# Reshaping a minibinder against FliW

The target is the flagellar assembly factor FliW from Pirellulaceae.

Target sequence: MRINTSRFGTLDLAENELFNFPQGLIGLESLKVWCLVPDPTSPAVAWLQSVSRATQAVAVISPRAFVEDYRACVSSRDLGTLQIRPQDRTYIVTTVAGHVGRLTTNLQAPIVINLDRQLGCQVVATDDQPLRFALHIAFEHRAAA

Starting binder: MSEEERIEEFYLQIAYFFLLLLQVGESGDKGKIRKLMAKLKKEIVELFREFREFARERRRRNPFFDDRSEQ

Computed backbone of the complex, before any changes:
């Protein structure tokens, strides 16, 4: 499948590179299908790129790379939408906000992806997590992209 | 970062906090809503402080502006 994106140009996506978010992302509920694209310059950053909207991508990081033993409590109801089986691989990312020198990640609202079912959801953790956890990475984040 | 980009980034973070409240509010759990609101209030205050510092630095770099609004 070939898609056009404003940030990455044309992408050739295999079927196994597509992730269905039945409820979208918080604030982007109508956008259901996403793919992960590594940032070309910052190894810590990836982008959730909408497959249906060329201009919509969300910068994300792996919180376990920055927080030792990051464990967010998520309700069984929210996890049920991912249809997780015992041997399924899961991936957790969190969104990046702010600008150079003041980048943060929202550890309170992780994005959970079942890699084997190709399902994702964004959930608000049931325990207390930082909303603006400081990131010390070299990454130019622009709000209007 | 341009002034327009900084203002947009500030408002997008505030708008996202509002969207988090709406998401939790659909659950109907008043305790969870109250805890999130208190945490968001703290973070919103910090975002305003960061933005005021940015605006003050812009005014100090422009000698034609009056600083009376800071007093």
């Amino acid at each position: 499948m070939r898609i056009n994106t404003s940030r990455f140009g044309t992408l050739d996506l295999a079927e196994n590179e597509l992730f269905n978010f039945p409820q979208g992302l918080i604030g982007l509920e109508s956008l259901k299908v996403w793919c992960l694209v590594p940032d070309p310059t910052s190894p810590a950053v990836a982008w959730l790129q909408s497959v249906s909207r060329a201009t919509q991508a969300v910068a994300v990081i792996s919180p376990r790379a920055f927080v030792e033993d990051y464990r967010a409590c998520v309700s069984s109801r929210d996890l049920g939408t991912l249809q997780i089986r015992p041997q399924d691989r899961t991936y957790i990312v969190t969104t990046v906000a702010g600008h150079v020198g003041r980048l943060t990640t929202n550890l309170q609202a992780p994005i959970v992806i079942n890699l084997d079912r190709q399902l994702g959801c964004q959930v608000v953790a049931t325990d207390d997590q930082p909303l603006r956890f400081a990131l010390h990475i070299a990454f130019e984040h622009r709000a209007a992209a | 970062m341009s002034e327009e980009e900084r203002i947009e980034e500030f408002y997008l973070q505030i708008a996202y906090f509002f969207l988090l409240l709406l998401q939790v509010g659909e659950s109907g759990d008043k305790g969870k809503i109250r805890k999130l609101m208190a945490k968001l209030k703290k973070e919103i205050v910090e975002l305003f402080r960061e933005f005021r510092e940015f605006a003050r630095e812009r005014r100090r770099r422009n000698p034609f502006f009056d600083d009376r609004s800071e007093q």

All structures and binding outcomes here are computed predictions, and none comes from an assay.

## Around target Arg132 and Val124

Round 1 changes binder Gln13 to Ala and Glu43 to Gln, leaving a binder predicted to be weaker than the starting design. In that design, Gln13 on helix 1 rests against target Ala97, while Glu43 on helix 2 touches target Leu131 and forms a salt bridge with Arg132. The variant cannot be placed reliably on the target. Shortening one side chain and neutralizing the other could each contribute, so the starting design remains the running best.

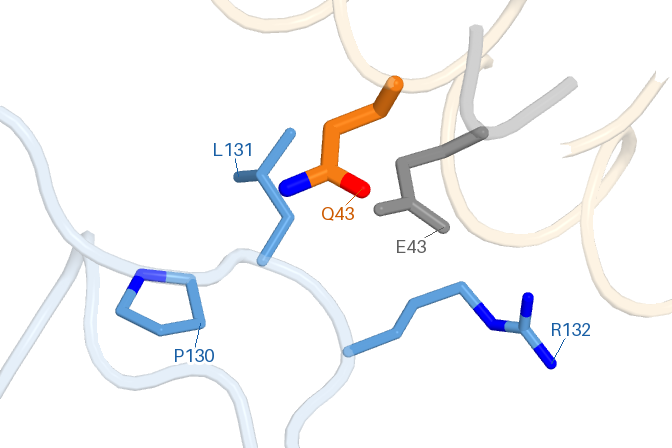
Binder Glu43 to Gln beside target Leu131 and Arg132, with the old side chain gray, the new one orange and target residues blue. Dashes in these pictures mark polar contacts in a single prediction; the text follows the consensus of the predictions, so the two can differ.

In round 2, with binder Gln23 to Tyr and Lys32 to Leu, predicted binding comes out far stronger than for the running best. Gln23 touches target Ile26, whereas the tyrosine spans both Ile26 and Val124. On helix 2, Leu32 settles against target Thr126, which the lysine only grazes. Binder Leu19 and Leu36 also gain contact with target Gly27 and Leu131, respectively. Better coverage of nonpolar surface probably explains the gain, and both substitutions are carried forward.

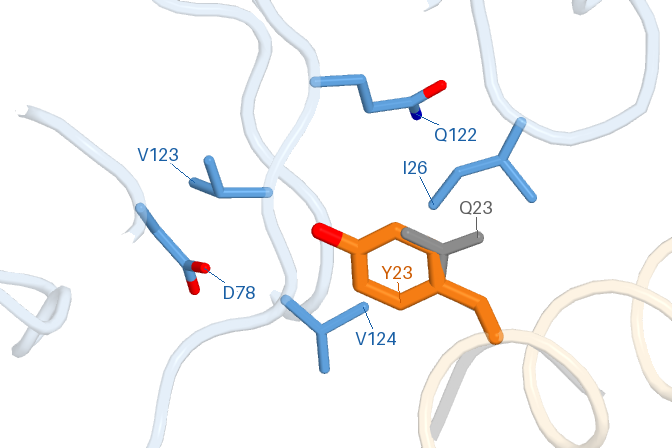
Binder Gln23 to Tyr among target Ile26, Val123 and Val124.

Round 3 combines binder Phe17 to Met, Leu36 to Phe and Glu43 to Asp, and the complex is likely looser than with the running best. Met17 still meets target Arg132, and Phe36 adds target Gln108 to its Leu131 contact. The shorter Asp43, however, loses both Leu131 and the salt bridge to Arg132, although binder Glu46 picks up a bridge there. Binder Glu9 also loses its hydrogen bonds to target His99. Keeping a charge may not be enough when its reach changes, and the set is dropped.

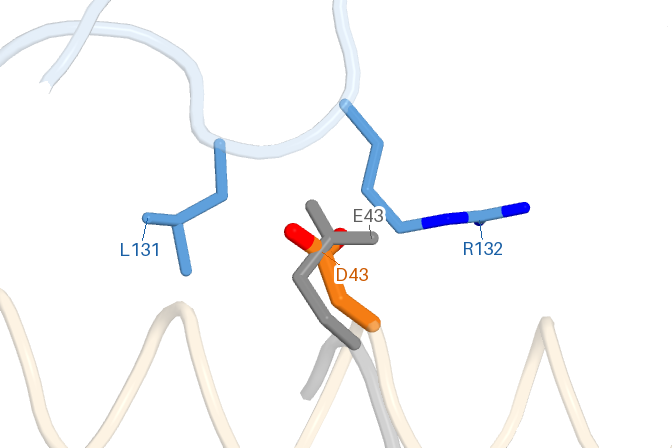
Binder Glu43 to Asp next to target Leu131 and Arg132.

## The target's Ile26 loop and other contact sites

Under round 4's binder substitutions, Leu19 to Phe, Ser27 to Lys and Leu40 to Ile, predicted binding is better. Phe19 takes over the contact with target Gly27, where the lack of a side chain may let a flat ring approach the backbone. Ser27 has no lasting partner, but the long, positive lysine forms a salt bridge with target Asp78. Ile40 largely withdraws from target Leu131, which binder Phe17 now touches, and binder Leu20 eases off target Ile26. All three substitutions enter the running best.

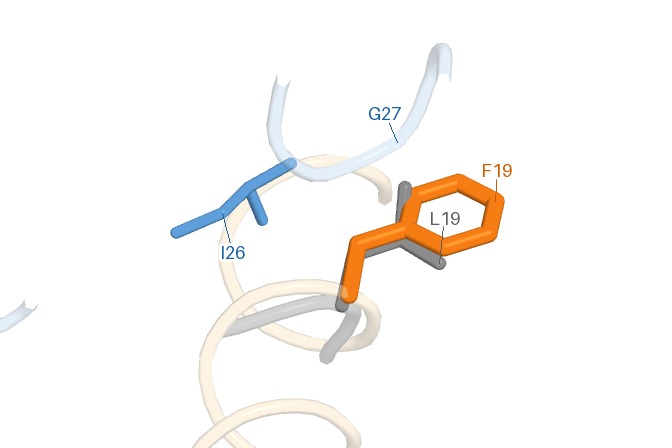
Binder Leu19 to Phe beside target Ile26 and Gly27.

Once round 5's binder Glu9 to Asp, Leu32 to Arg and Leu47 to Gln are considered, binding is expected to fall sharply relative to the running best. No dependable arrangement of the complex emerges. The original residues contact target Gly98 and His99, Thr126, and Arg132, respectively. Shortening the glutamate and making both leucines polar may undermine these separate sites, so the running best stands.

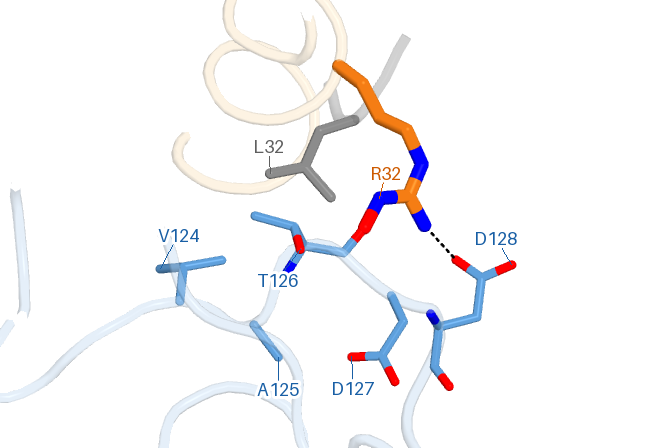
Binder Leu32 to Arg near target Val124, Thr126 and Asp128.

Round 6 changes binder Phe19 to Ser and Leu20 to Phe, leaving a weaker binder in the prediction. Phe20 engages target Ile26, Gln108, Ala109, Val124 and Leu131 more fully than the leucine does, but the small Ser19 only skims Gly27. Binder Tyr16 loses its hydrogen bond to target Gln122, and binder Val24 and Leu36 lose their packing. The new ring's gains apparently fail to offset these losses, and neither substitution is kept.

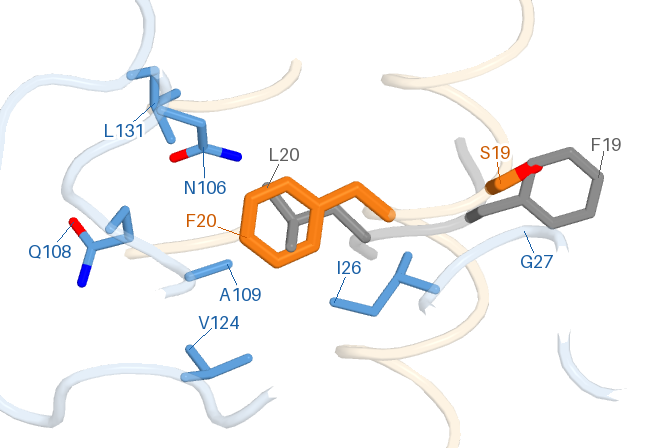
Binder Leu20 to Phe and Phe19 to Ser around target Ile26, Gly27, Ala109 and Leu131.

In round 7, with binder Tyr16 to Phe, Phe19 to Leu and Ile40 to Leu, modelled binding comes out weaker than for the running best. Phe16 still lies against target Ile26 but lacks the hydroxyl that bonds to Gln122. Leu19 makes only glancing contact with target Gly27. Leu40 regains target Leu131, while binder Phe17 loses it and binder Arg6 and Gln13 slip from their partners. This set, also dropped, again hints that position 19 suits a ring.

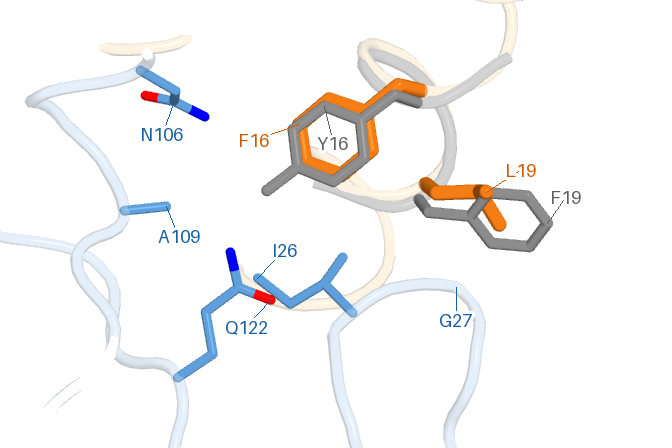
Binder Tyr16 to Phe and Phe19 to Leu near target Ile26, Gly27 and Gln122.

## Target His99, Asn106 and the charged contacts

Round 8 brings binder Glu9 to Asn and Gln13 to Phe, and the complex is likely much looser than with the running best. Phe13 keeps target Ala97 and adds Arg132, but Asn9 gives up the glutamate's hydrogen bond to target His99 and most of its contact with that loop. Binder Arg6 also leaves His99 and sits near target Arg102, a like charge. A poorer hold on this loop may outweigh the added packing, so the pair is rejected.

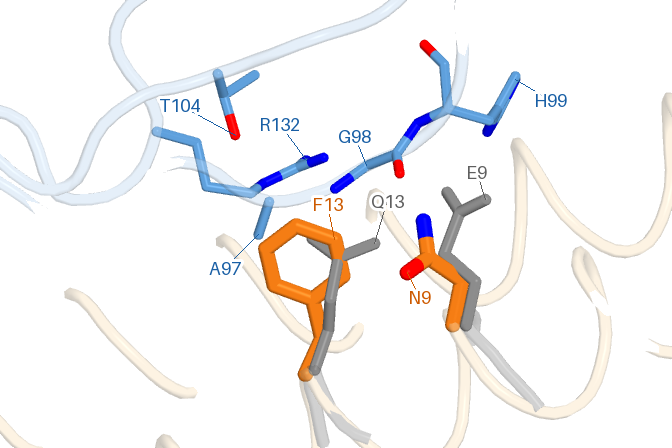
Binder Gln13 to Phe and Glu9 to Asn beside target Ala97, Gly98, His99 and Arg132.

Under round 9's binder substitutions, Glu9 to Leu, Lys27 to Arg and Glu50 to Tyr, predicted binding is far worse. The variant's position on the target is uncertain. Leucine cannot reproduce Glu9's side-chain hydrogen bonding, and tyrosine cannot replace Glu50's salt bridge to target Arg132. Arg27 retains the charge that suits target Asp78, though its own effect is unknown. The running best is unchanged.

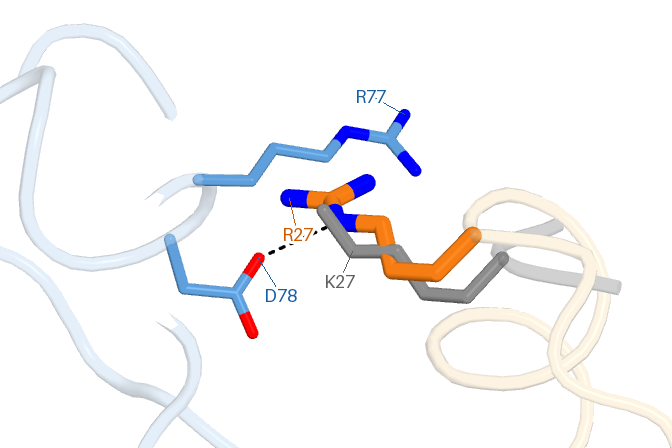
Binder Lys27 to Arg near target Arg77 and Asp78.

Once round 10's binder Arg6 to Tyr, Phe19 to Tyr and Leu20 to Tyr are considered, binding is expected to increase relative to the running best. Tyr6 and Tyr19 preserve the contacts with target His99 and Gly27, and Tyr6 removes a positive charge from the vicinity of target Arg102. Where Leu20 only brushes the surface, Tyr20 fits against target Ile26, Asn106 and Ala109 and hydrogen-bonds to Asn106. Binder Glu9 trades its hydrogen bond to target His99 for one to the Gly98 backbone.

Binder Tyr16 meanwhile loses its packing on target Ile26 and its bond to Gln122, so that bond appears dispensable. Tyr20 is a plausible source of the gain, but the three substitutions are tested together and carried forward together.

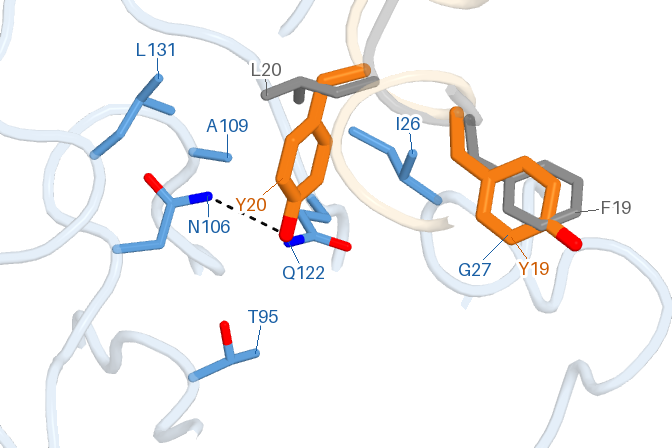
Binder Leu20 to Tyr and Phe19 to Tyr among target Ile26, Gly27, Asn106 and Ala109.

## Along the binder's two helices

Round 11 changes binder Phe17 to Tyr, Leu32 to Arg and Leu47 to Gln, leaving a binder predicted to be much weaker, with no trustworthy placement. In the running best, Phe17 lies against target Leu131 and Arg132, Leu32 against Thr126, and Leu47 against Arg132. Each substitution adds polarity to a packing contact. The leucine changes recur from round 5, which casts suspicion on them without clearing Tyr17. None is kept.

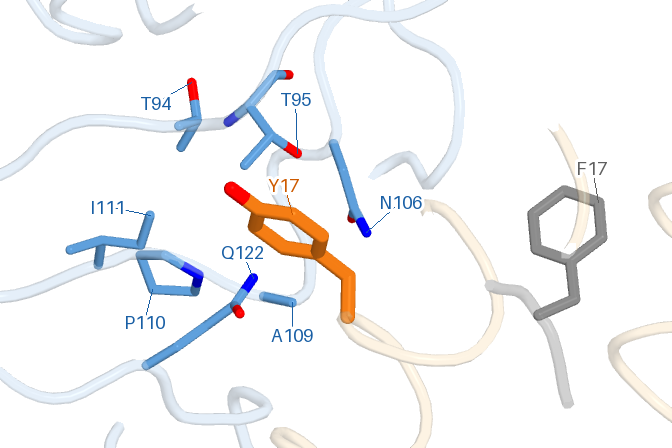
Binder Phe17 to Tyr, laid onto the earlier design's pose, near target Thr95, Asn106 and Ala109.

In round 12, with binder Gln13 to Leu, Tyr19 to Trp and Glu50 to Arg, computed binding comes out far weaker than for the running best. The complex is too uncertain to read new contacts. Arg50 replaces a salt-bridge partner of target Arg132 with a like charge, making repulsion plausible. Tryptophan may also be too bulky at target Gly27, and the effect of leucine at target Ala97 is unresolved. The set is discarded.

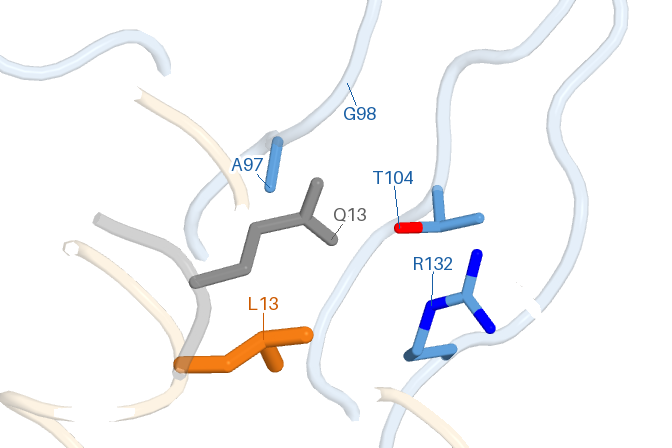
Binder Gln13 to Leu, overlaid on the earlier design's pose, beside target Ala97, Thr104 and Arg132.

Round 13 pairs binder Tyr19 to Asn with Leu47 to Gln, and the complex is likely far looser than with the running best. No convincing binding mode is found. Polar amides replace the ring against target Gly27 and the leucine against target Arg132, probably weakening the packing on both helices. The original residues stay.

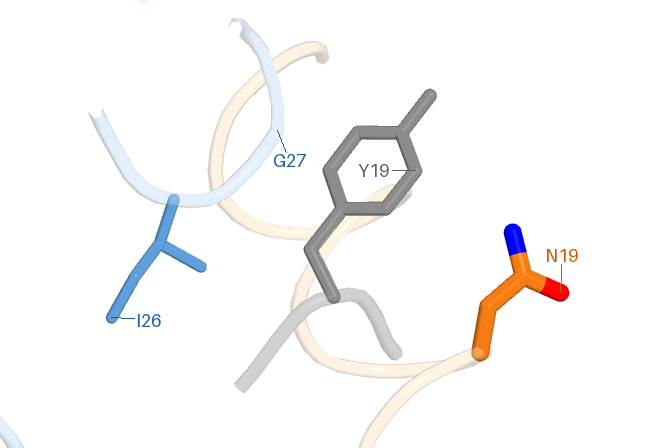
Binder Tyr19 to Asn, placed on the earlier design's pose, next to target Ile26 and Gly27.

Under round 14's binder substitutions, Glu5 to Asn, Tyr6 to Phe and Tyr19 to Asn, modelled binding is much worse, and the binder's placement is unreliable. Glu5 only grazes target His99, and phenylalanine retains the ring that Tyr6 sets against it. Losing the ring at target Gly27 therefore seems the likeliest cause, though it is not isolated. The running best holds.

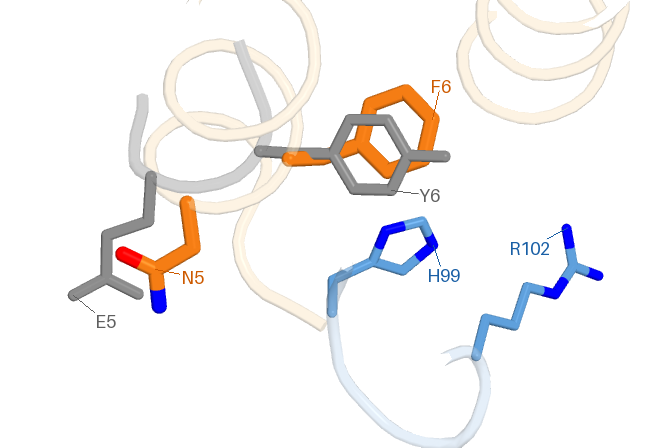
Binder Tyr6 to Phe and Glu5 to Asn near target His99 and Arg102.

Once round 15's binder Gln13 to Ile, Tyr16 to Met and Leu36 to His are considered, binding is expected to drop steeply relative to the running best. No clear pose is available to explain why. Tyr16 has little target contact to lose, but polar histidine may suit target Leu131 less than leucine does. Isoleucine, branched near the backbone, may also fit poorly at target Ala97. All three are set aside.

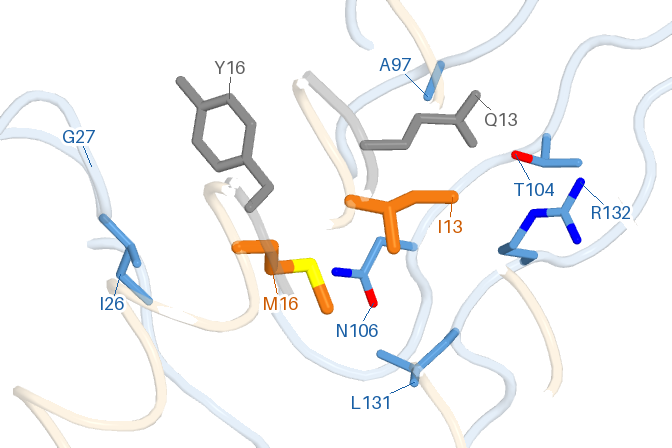
Binder Tyr16 to Met and Gln13 to Ile, superimposed on the earlier design's pose, near target Ile26, Gly27 and Ala97.

Round 16 changes binder Gln13 to Asn, Tyr19 to Asn and Lys39 to Arg, leaving a far weaker binder in the prediction and no credible pose. Lys39 forms a salt bridge with target Asp128, hydrogen-bonds to Gln108 and the Gln129 backbone, and lies along Leu131. Arginine's broader tip may not fit that network, but the shorter residues facing target Ala97 and Gly27 could equally be responsible. The variant is dropped.

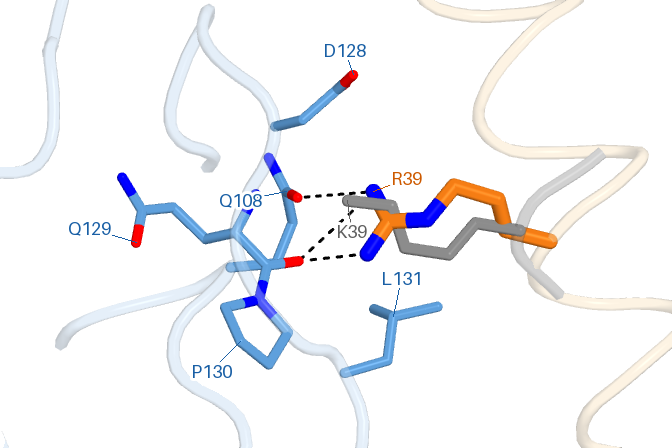
Binder Lys39 to Arg among target Gln108, Asp128, Gln129 and Leu131.

In round 17, with binder Glu9 to Asp and Tyr20 to Ala, predicted binding comes out much weaker than for the running best. Asp9 keeps the hydrogen bond to the backbone of target Gly98 but loses contact with His99. Ala20 gives up the bond to target Asn106 and the tyrosine's packing, merely skimming Ile26 and Val124. This larger loss suggests that filling the site matters, and neither substitution is kept.

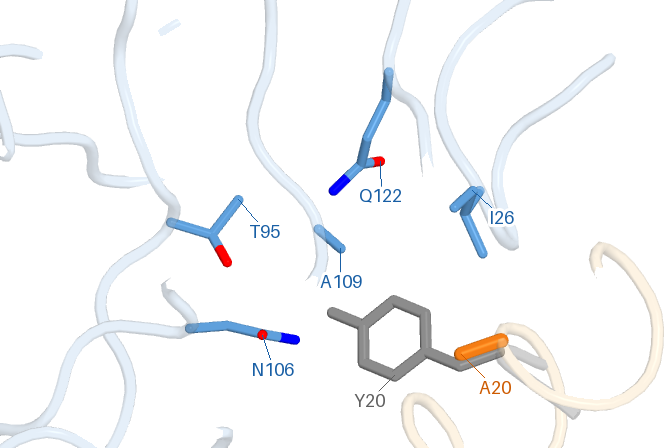
Binder Tyr20 to Ala beside target Ile26, Asn106 and Ala109.

Round 18 combines binder Tyr6 to His, Tyr16 to Pro and Tyr23 to Gln, and the complex is likely much looser than with the running best. Its geometry cannot be established. Gln23 removes the ring covering target Ile26, Val123 and Val124, while His6 offers target His99 a smaller ring. Proline lacks a backbone hydrogen-bond donor and may distort helix 1, even from a position with little target contact. The set is rejected.

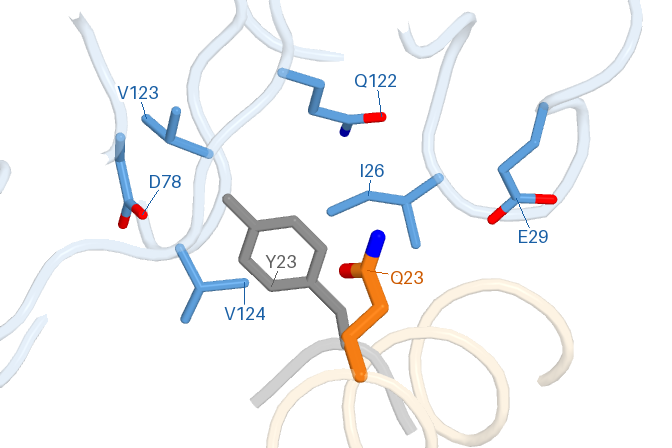
Binder Tyr23 to Gln, laid onto the earlier design's pose, near target Ile26, Val123 and Val124.

## The interface as a whole

The best design overall comes from round 10. It carries Tyr6, Tyr19, Tyr20, Tyr23, Lys27, Leu32 and Ile40, has a confidently modelled interface, and is predicted to bind far better than the starting design.

Its sequence: MSEEEYIEEFYLQIAYFFYYLLYVGEKGDKGLIRKLMAKIKKEIVELFREFREFARERRRRNPFFDDRSEQ

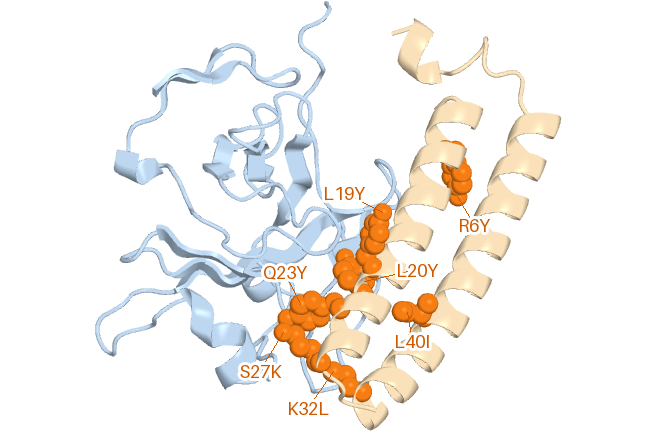
The whole final complex, with the target pale blue, the binder pale orange and side chains that differ from the start as orange spheres.

On binder helix 1, the predictions favor aromatic coverage: Tyr or Phe at 19 against target Gly27, Tyr20 reaching target Asn106, and Tyr23 across target Ile26, Val123 and Val124. Binder Tyr6, Glu9 and Gln13 hold the target's Ala97 to His99 stretch. Nonpolar binder Phe17, Val24, Leu32, Leu36 and Leu47 cover target Val124, Thr126, Leu131 and Arg132 between them.

The favored charges are long and complementary: binder Lys27 for target Asp78, Lys39 for Asp128, and Glu43 and Glu50 for Arg132. Because substitutions always come in groups, individual preferences remain inferences. Taken together, the predictions argue against small residues at binder positions 19 and 20, polar replacements for the packing leucines, shortening Glu9, proline within helix 1, and removing or reversing the negative charges that face target Arg132.